Substitutions in a nanobody designed against a DUF6922 domain-containing protein

The target is a DUF6922 domain-containing protein from Cytophagales.

Target sequence: MNWQKKLFWDIDVTTLDTEKHAGFIMERVLHRGDLDDWNQLKKMYGWARLKEEAIKLRNLDLKTLIFLSTILNIPKDQFRCYSQIQLNQNI

Starting nanobody (numbered sequentially, not by an antibody scheme): EVQLVESGGGVVQPGGSLRLSCVASRIDVSDHSMAWYRQTPGNQRDWLATIFYDGDTIYADSVKGRFTVSRDNAKNTVYLQMNSLRPEDTALYYCRDYRGDYWGQGTLVTVSS

The predicted pose of the binder on its target:
Amino acid sequence: MNWQKKLFWDIDVTTLDTEKHAGFIMERVLHRGDLDDWNQLKKMYGWARLKEEAIKLRNLDLKTLIFLSTILNIPKDQFRCYSQIQLNQNI
Amino acid sequence: EVQLVESGGGVVQPGGSLRLSCVASRIDVSDHSMAWYRQTPGNQRDWLATIFYDGDTIYADSVKGRFTVSRDNAKNTVYLQMNSLRPEDTALYYCRDYRGDYWGQGTLVTVSS
Repeated sequence: MNWQKKLFWDIDVTTLDTEKHAGFIMERVLHRGDLDDWNQLKKMYGWARLKEEAIKLRNLDLKTLIFLSTILNIPKDQFRCYSQIQLNQNI
Repeated sequence: EVQLVESGGGVVQPGGSLRLSCVASRIDVSDHSMAWYRQTPGNQRDWLATIFYDGDTIYADSVKGRFTVSRDNAKNTVYLQMNSLRPEDTALYYCRDYRGDYWGQGTLVTVSS
């Protein structure tokens, strides 16, 4: 689909490398995409790679982290950014 | 909450150089992908360069080879080194945090003879 116009209007997608920049692409789809975009991510990377990338993501809001934890069946404390999210919300 | 403050803009002759700085607060630039944009009156903001949180960088064709994005994690600062400046580089330059969609106020660069 035309992700340049839908999700990446603010950057030239031809400069993105789907392997090197998987985290950036995944974060954009998770925060701004719809279910069809998520399904495209699954086709592009496969379930195993998505699980591997998800726990390394650095820029997740709490809702997105909970979604990923649930749909991927990964405990929240295995996510790289979980402790930082808790610190930002604590106090 | 999150603030991005650009600086380093000014007036420079064609062929000159400037280094822009973007100091961030309330985010850690080492965990964020950050970008530079520029805007002229009446136009949309043009993407120039991105530095990903792993340090990899990409550039728009119009600036590749002339501009370099970098960062200093200890100072929580992202830089744009601009070389071989041209009159068409005259614009208001913004830094941006992709994750939270935060923008700075911009710093003006004027390239004139």

All structures and binding changes described here were computed, and none was observed experimentally.

The first variant was Thr50Arg, in the binder's CDR2, where threonine only grazed the target's Ile11. The modelled interaction became much weaker, and the starting design remained the running best. No reliable binding pose emerged, perhaps because a long, charged side chain could not fit beside that hydrophobic residue.

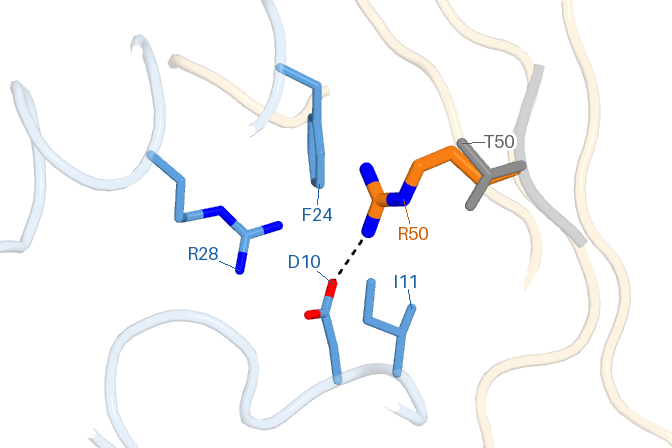
Thr50Arg near the target's Asp10, Ile11, Phe24 and Arg28, with the old side chain in gray, the new one in orange and target residues in blue. Only one of the repeated predictions is pictured each time, with dashes for its possible hydrogen bonds; the description keeps to bonds found in a majority of the models.

Phe52Leu changed a CDR2 ring that lay against the target's Leu16, His21 and Phe24. The modelled interaction weakened sharply, and the binder could not be placed with confidence. Leucine is also hydrophobic, so this patch may need the broad, flat shape of phenylalanine as well.

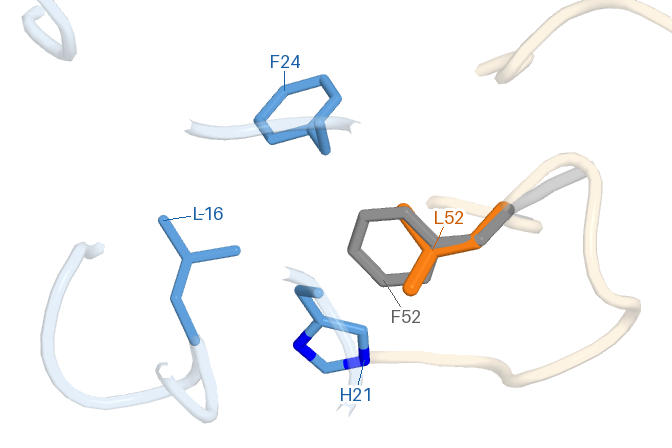
Phe52Leu, overlaid on the earlier pose, with the target's Leu16, His21 and Phe24.

In CDR1, His32Thr replaced a histidine in marginal contact with the target's Asn59. The result was a weaker modelled interaction and an uncertain pose. So faint a contact does not explain the loss, though a beta-branched residue might have disturbed the loop.

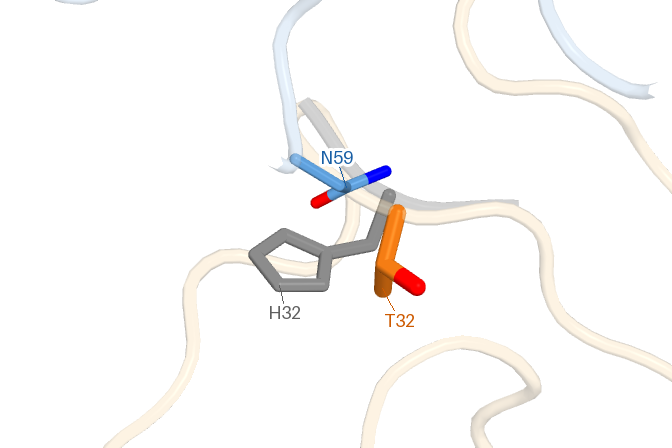
His32Thr beside the target's Asn59.

Arg99Trp altered a CDR3 residue that rested against the target's Asn59. The modelled interaction got stronger, making this the running best. Tryptophan kept that contact and also reached the target's His31 and Leu60, so its large ring probably covered more surface than the flexible arginine had.

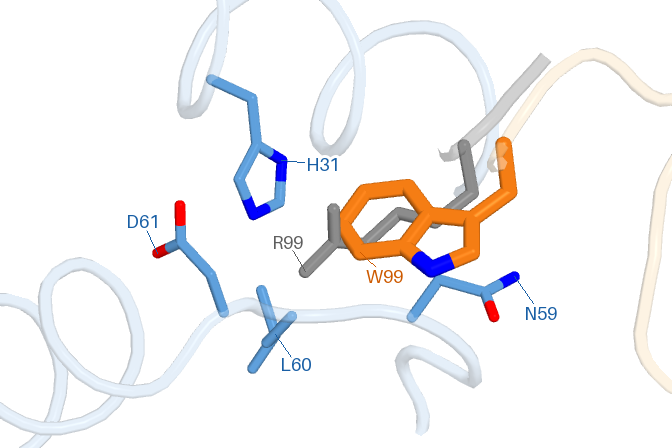
Arg99Trp with the target's His31, Asn59, Leu60 and Asp61.

Tyr53Pro removed a CDR2 tyrosine that hydrogen-bonded to the target's Glu27 and leaned on its Arg58. The modelled interaction hardly changed, and the substitution was not kept. Proline still met Arg58, but the Glu27 bond disappeared, as did a backbone hydrogen bond from the binder's Ser30 to Arg58. Apparently neither was essential.

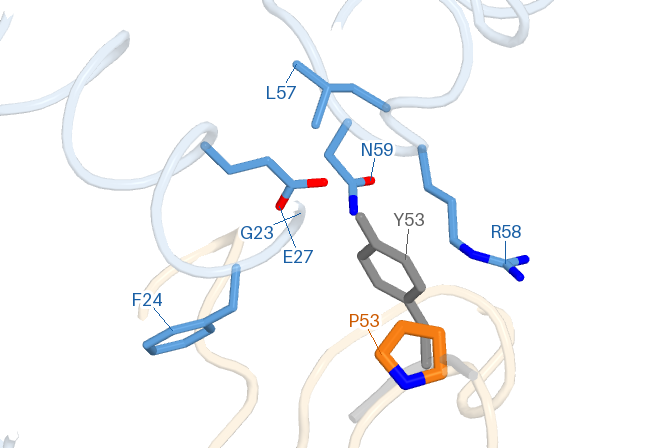
Tyr53Pro among the target's Gly23, Phe24, Glu27, Leu57, Arg58 and Asn59.

Asp54Gln/Tyr98Met paired a CDR2 position that brushed the target's Lys20 with a CDR3 position lying against its Phe24. Together they strengthened the modelled interaction and became the running best. Gln54 and Met98 kept those same partners, while the binder's Asp56 settled against the target's His21 and the binder's Ile58 lost touch with the target's Ile11. Removing a charge or making the side chain at 98 more flexible could have helped, but neither substitution was tested alone.

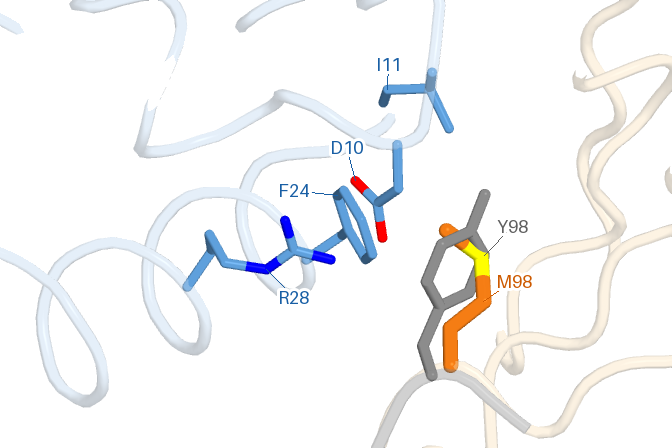
Tyr98Met with the target's Asp10, Ile11, Phe24 and Arg28.

Phe52His put a different ring where phenylalanine met the target's Leu16, His21 and Phe24. A far weaker modelled interaction followed, with no dependable pose. Histidine is flat but smaller and more polar, which suggests that aromatic character alone was not enough.

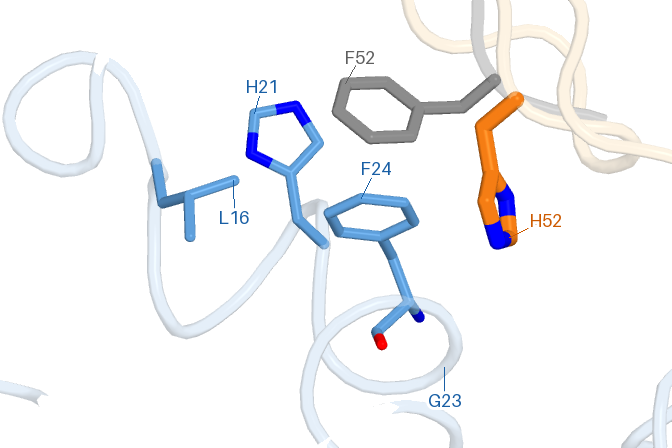
Phe52His with the target's Leu16, His21, Gly23 and Phe24.

Arg96Ser/Trp99Tyr changed the CDR3 arginine that formed a salt bridge with the target's Asp10, along with the tryptophan on its His31, Asn59 and Leu60. The modelled interaction fell off steeply. Ser96 made no lasting contact, whereas Tyr99 touched the target's Glu27, His31 and Asn59. The missing salt bridge was a plausible cause, although the pair could not be separated here.

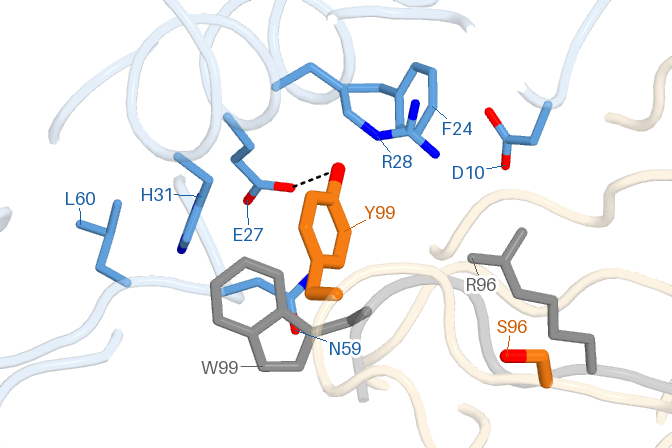
Arg96Ser/Trp99Tyr with target residues including Asp10, Glu27, His31, Asn59 and Leu60.

His32Asn revisited the binder histidine that skimmed the target's Asn59. This left the modelled interaction about level, so the running best stood. Asparagine made the same faint contact, and the binder's Asp31 gained a salt bridge to the target's Arg80. Unlike threonine, asparagine is not beta-branched, which may be why it was tolerated.

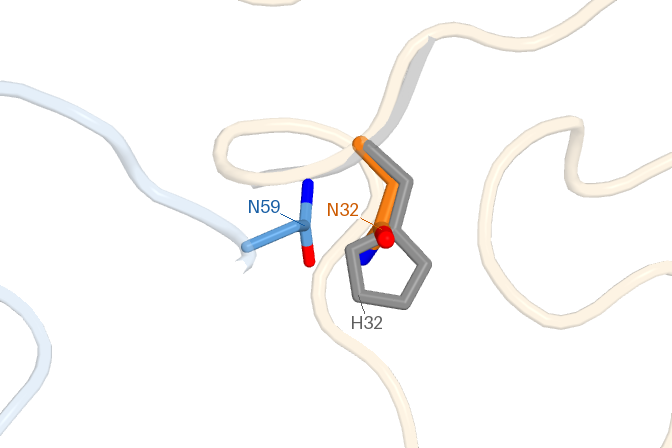
His32Asn beside the target's Asn59.

Ser30Glu replaced a CDR1 serine whose backbone hydrogen-bonded to the target's Arg58. The modelled interaction was essentially unchanged, and serine stayed. Glutamate lost the bond and only grazed Arg58, so the added negative charge seems to have found no partner.

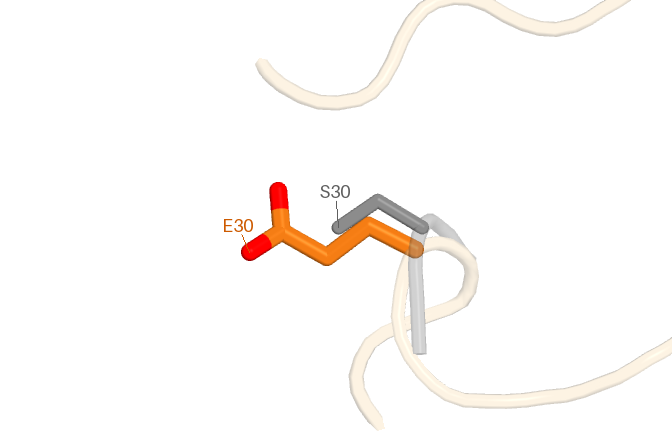
Ser30Glu, with no target residue close enough to be drawn.

Arg96Tyr changed only the binder arginine that lay against the target's Asp10 and paired with its charge. The modelled interaction was far weaker. Tyrosine contacted the target's Trp9 and Asp10, and the binder's Ile58 and Met98 both picked up the target's Ile11. Extra packing evidently could not replace the salt bridge, which also fits the earlier loss with serine.

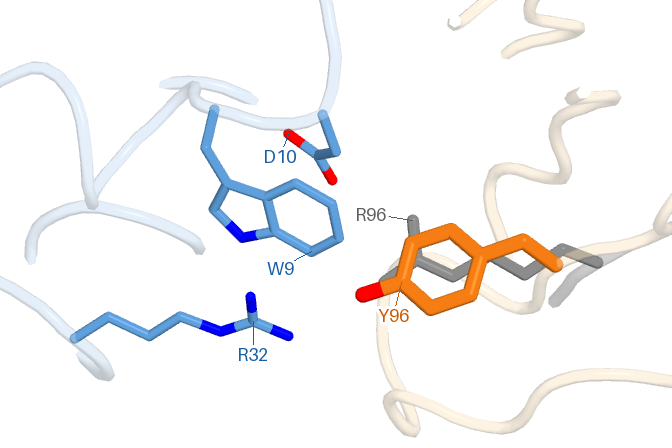
Arg96Tyr with the target's Trp9, Asp10 and Arg32.

Phe52Glu/Trp99Arg replaced the binder ring on the target's Leu16, His21 and Phe24 and the one on its His31, Asn59 and Leu60. The pair greatly weakened the modelled interaction and left the pose unresolved. Arg99 had been compatible with a defined pose in the starting design, so a charge on the largely hydrophobic patch at 52 was the likelier problem, though it was not isolated.

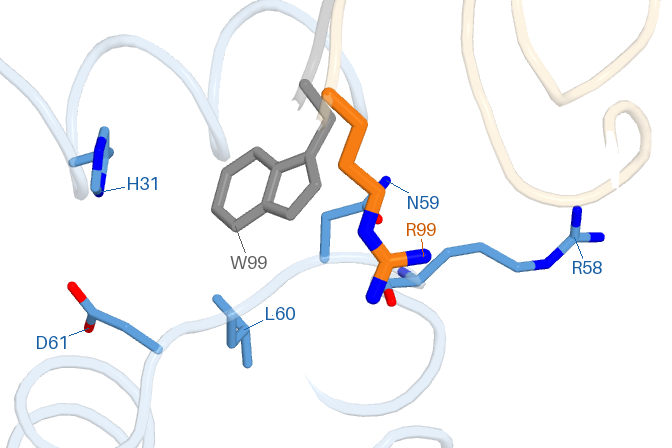
Trp99Arg, overlaid on the earlier pose, with the target's His31, Arg58, Asn59, Leu60 and Asp61.

Asp31Glu/Asp56Glu lengthened two acidic binder residues. Asp31 had a salt bridge to the target's Arg58 and a backbone hydrogen bond to its Asn59, while Asp56 touched and hydrogen-bonded to its His21. The modelled interaction held roughly steady, and neither was carried forward. Glu31 added a salt bridge to the target's Arg80, but Glu56 lost its hydrogen bond and the binder's Asp61 came near the like-charged Asp12 of the target. Gains and losses may have cancelled.

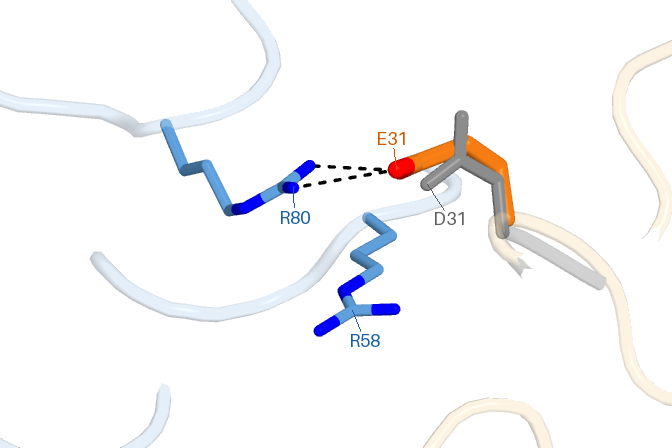
Asp31Glu with the target's Arg58 and Arg80.

Phe52Ala/Gln54Asp removed the binder ring on the target's Leu16, His21 and Phe24 and restored the acid at a position grazing its Lys20. The modelled interaction weakened. Ala52 reached only Phe24, Asp54 sat near the target's negatively charged Glu53, and the binder's Asp56 let go of His21. Hydrogen bonds also shifted, with the binder's Ser33 taking over the target's Glu27 and the binder's Tyr53 turning to the backbone of the target's Gly23. Lost packing and repulsion could both have contributed, but why the loss was milder than with Leu52 or His52 is unclear.

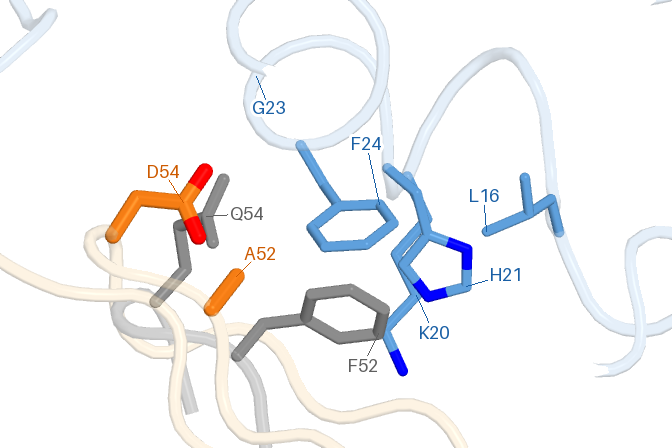
Phe52Ala/Gln54Asp with the target's Leu16, Lys20, His21, Gly23 and Phe24.

Tyr59Phe took the hydroxyl off a CDR2 residue at the fringe of the target's Thr15. No real change in the modelled interaction resulted, and tyrosine was retained. Phenylalanine stayed just as peripheral, although the binder's Ile58 regained the target's Ile11. The hydroxyl probably contributed little.

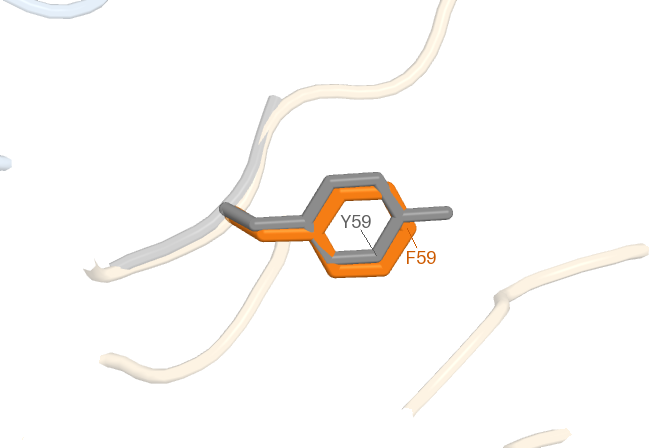
Tyr59Phe, with no target residue close enough to be drawn.

Met98Glu introduced an acid where the binder's methionine lay on the target's Phe24. The modelled interaction dropped a long way. Glutamate formed a salt bridge with the target's Arg28 and a backbone hydrogen bond with its Arg32, but it left Phe24 and sat close to the target's Asp10. The binder's Tyr37 gained a hydrogen bond to Asp10, while its Asp61 approached the target's Asp12. Lost hydrophobic contact and like-charge repulsion probably outweighed the new polar bonds.

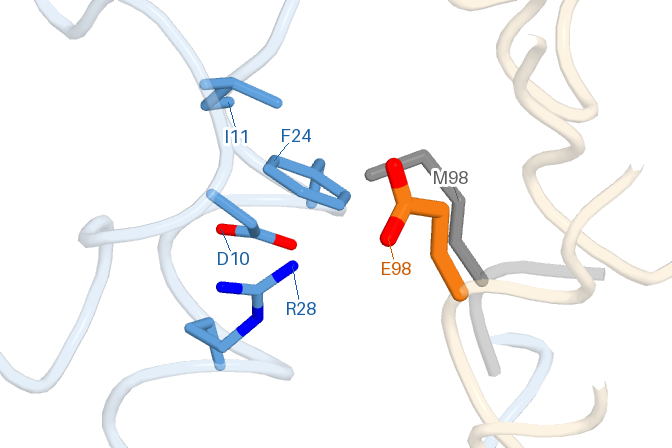
Met98Glu with the target's Asp10, Ile11, Phe24 and Arg28.

Ile58Val shortened a CDR2 side chain resting on the target's Thr15. This gave a stronger modelled interaction and a new running best. Valine kept Thr15, and the binder's Thr50 and Phe52 now pressed against the target's Ile11. Trimming the side chain may have let these neighbours sit closer.

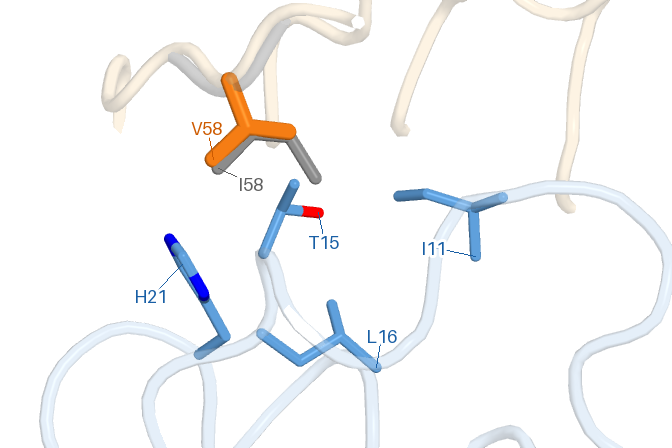
Ile58Val with the target's Ile11, Thr15, Leu16 and His21.

That design was the best overall, carrying Asp54Gln/Ile58Val/Tyr98Met/Arg99Trp. Its modelled interaction was far stronger than the starting design's, and its interface was predicted with confidence.

Final nanobody: EVQLVESGGGVVQPGGSLRLSCVASRIDVSDHSMAWYRQTPGNQRDWLATIFYQGDTVYADSVKGRFTVSRDNAKNTVYLQMNSLRPEDTALYYCRDMWGDYWGQGTLVTVSS

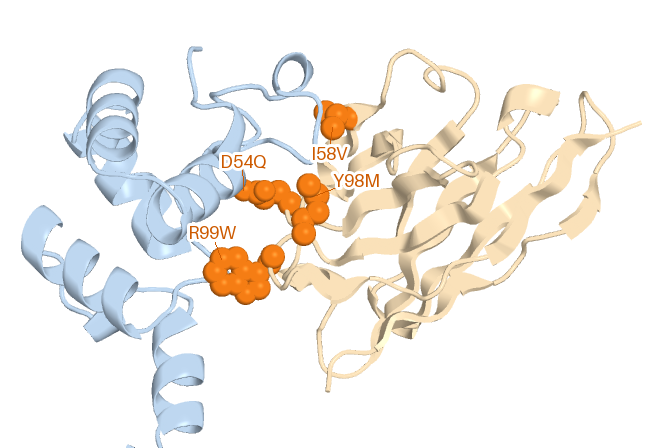
The final complex, with the target in pale blue, the binder in pale orange and side chains that differ from the start as orange spheres.

For this target, the predictions favor a binder that covers Ile11, Leu16, His21 and Phe24 with phenylalanine at position 52 and pairs with Asp10 through arginine at 96. They also favor an uncharged side chain such as methionine at 98 against the target's Phe24, tryptophan at 99 against its His31 and Asn59, and a compact valine at 58 on its Thr15. The binder's framework residues Tyr37 and Trp47 met the target's Asp10 to Thr15 stretch, but were never varied.

Around that core, binder positions 30, 31, 53, 56 and 59 tolerated the substitutions tried, with no predicted gain, and position 32 accepted asparagine but not threonine. The predictions argue against arginine at 50, smaller or more polar residues at 52, an acid at 98, and giving up the salt bridge at 96 for additional packing.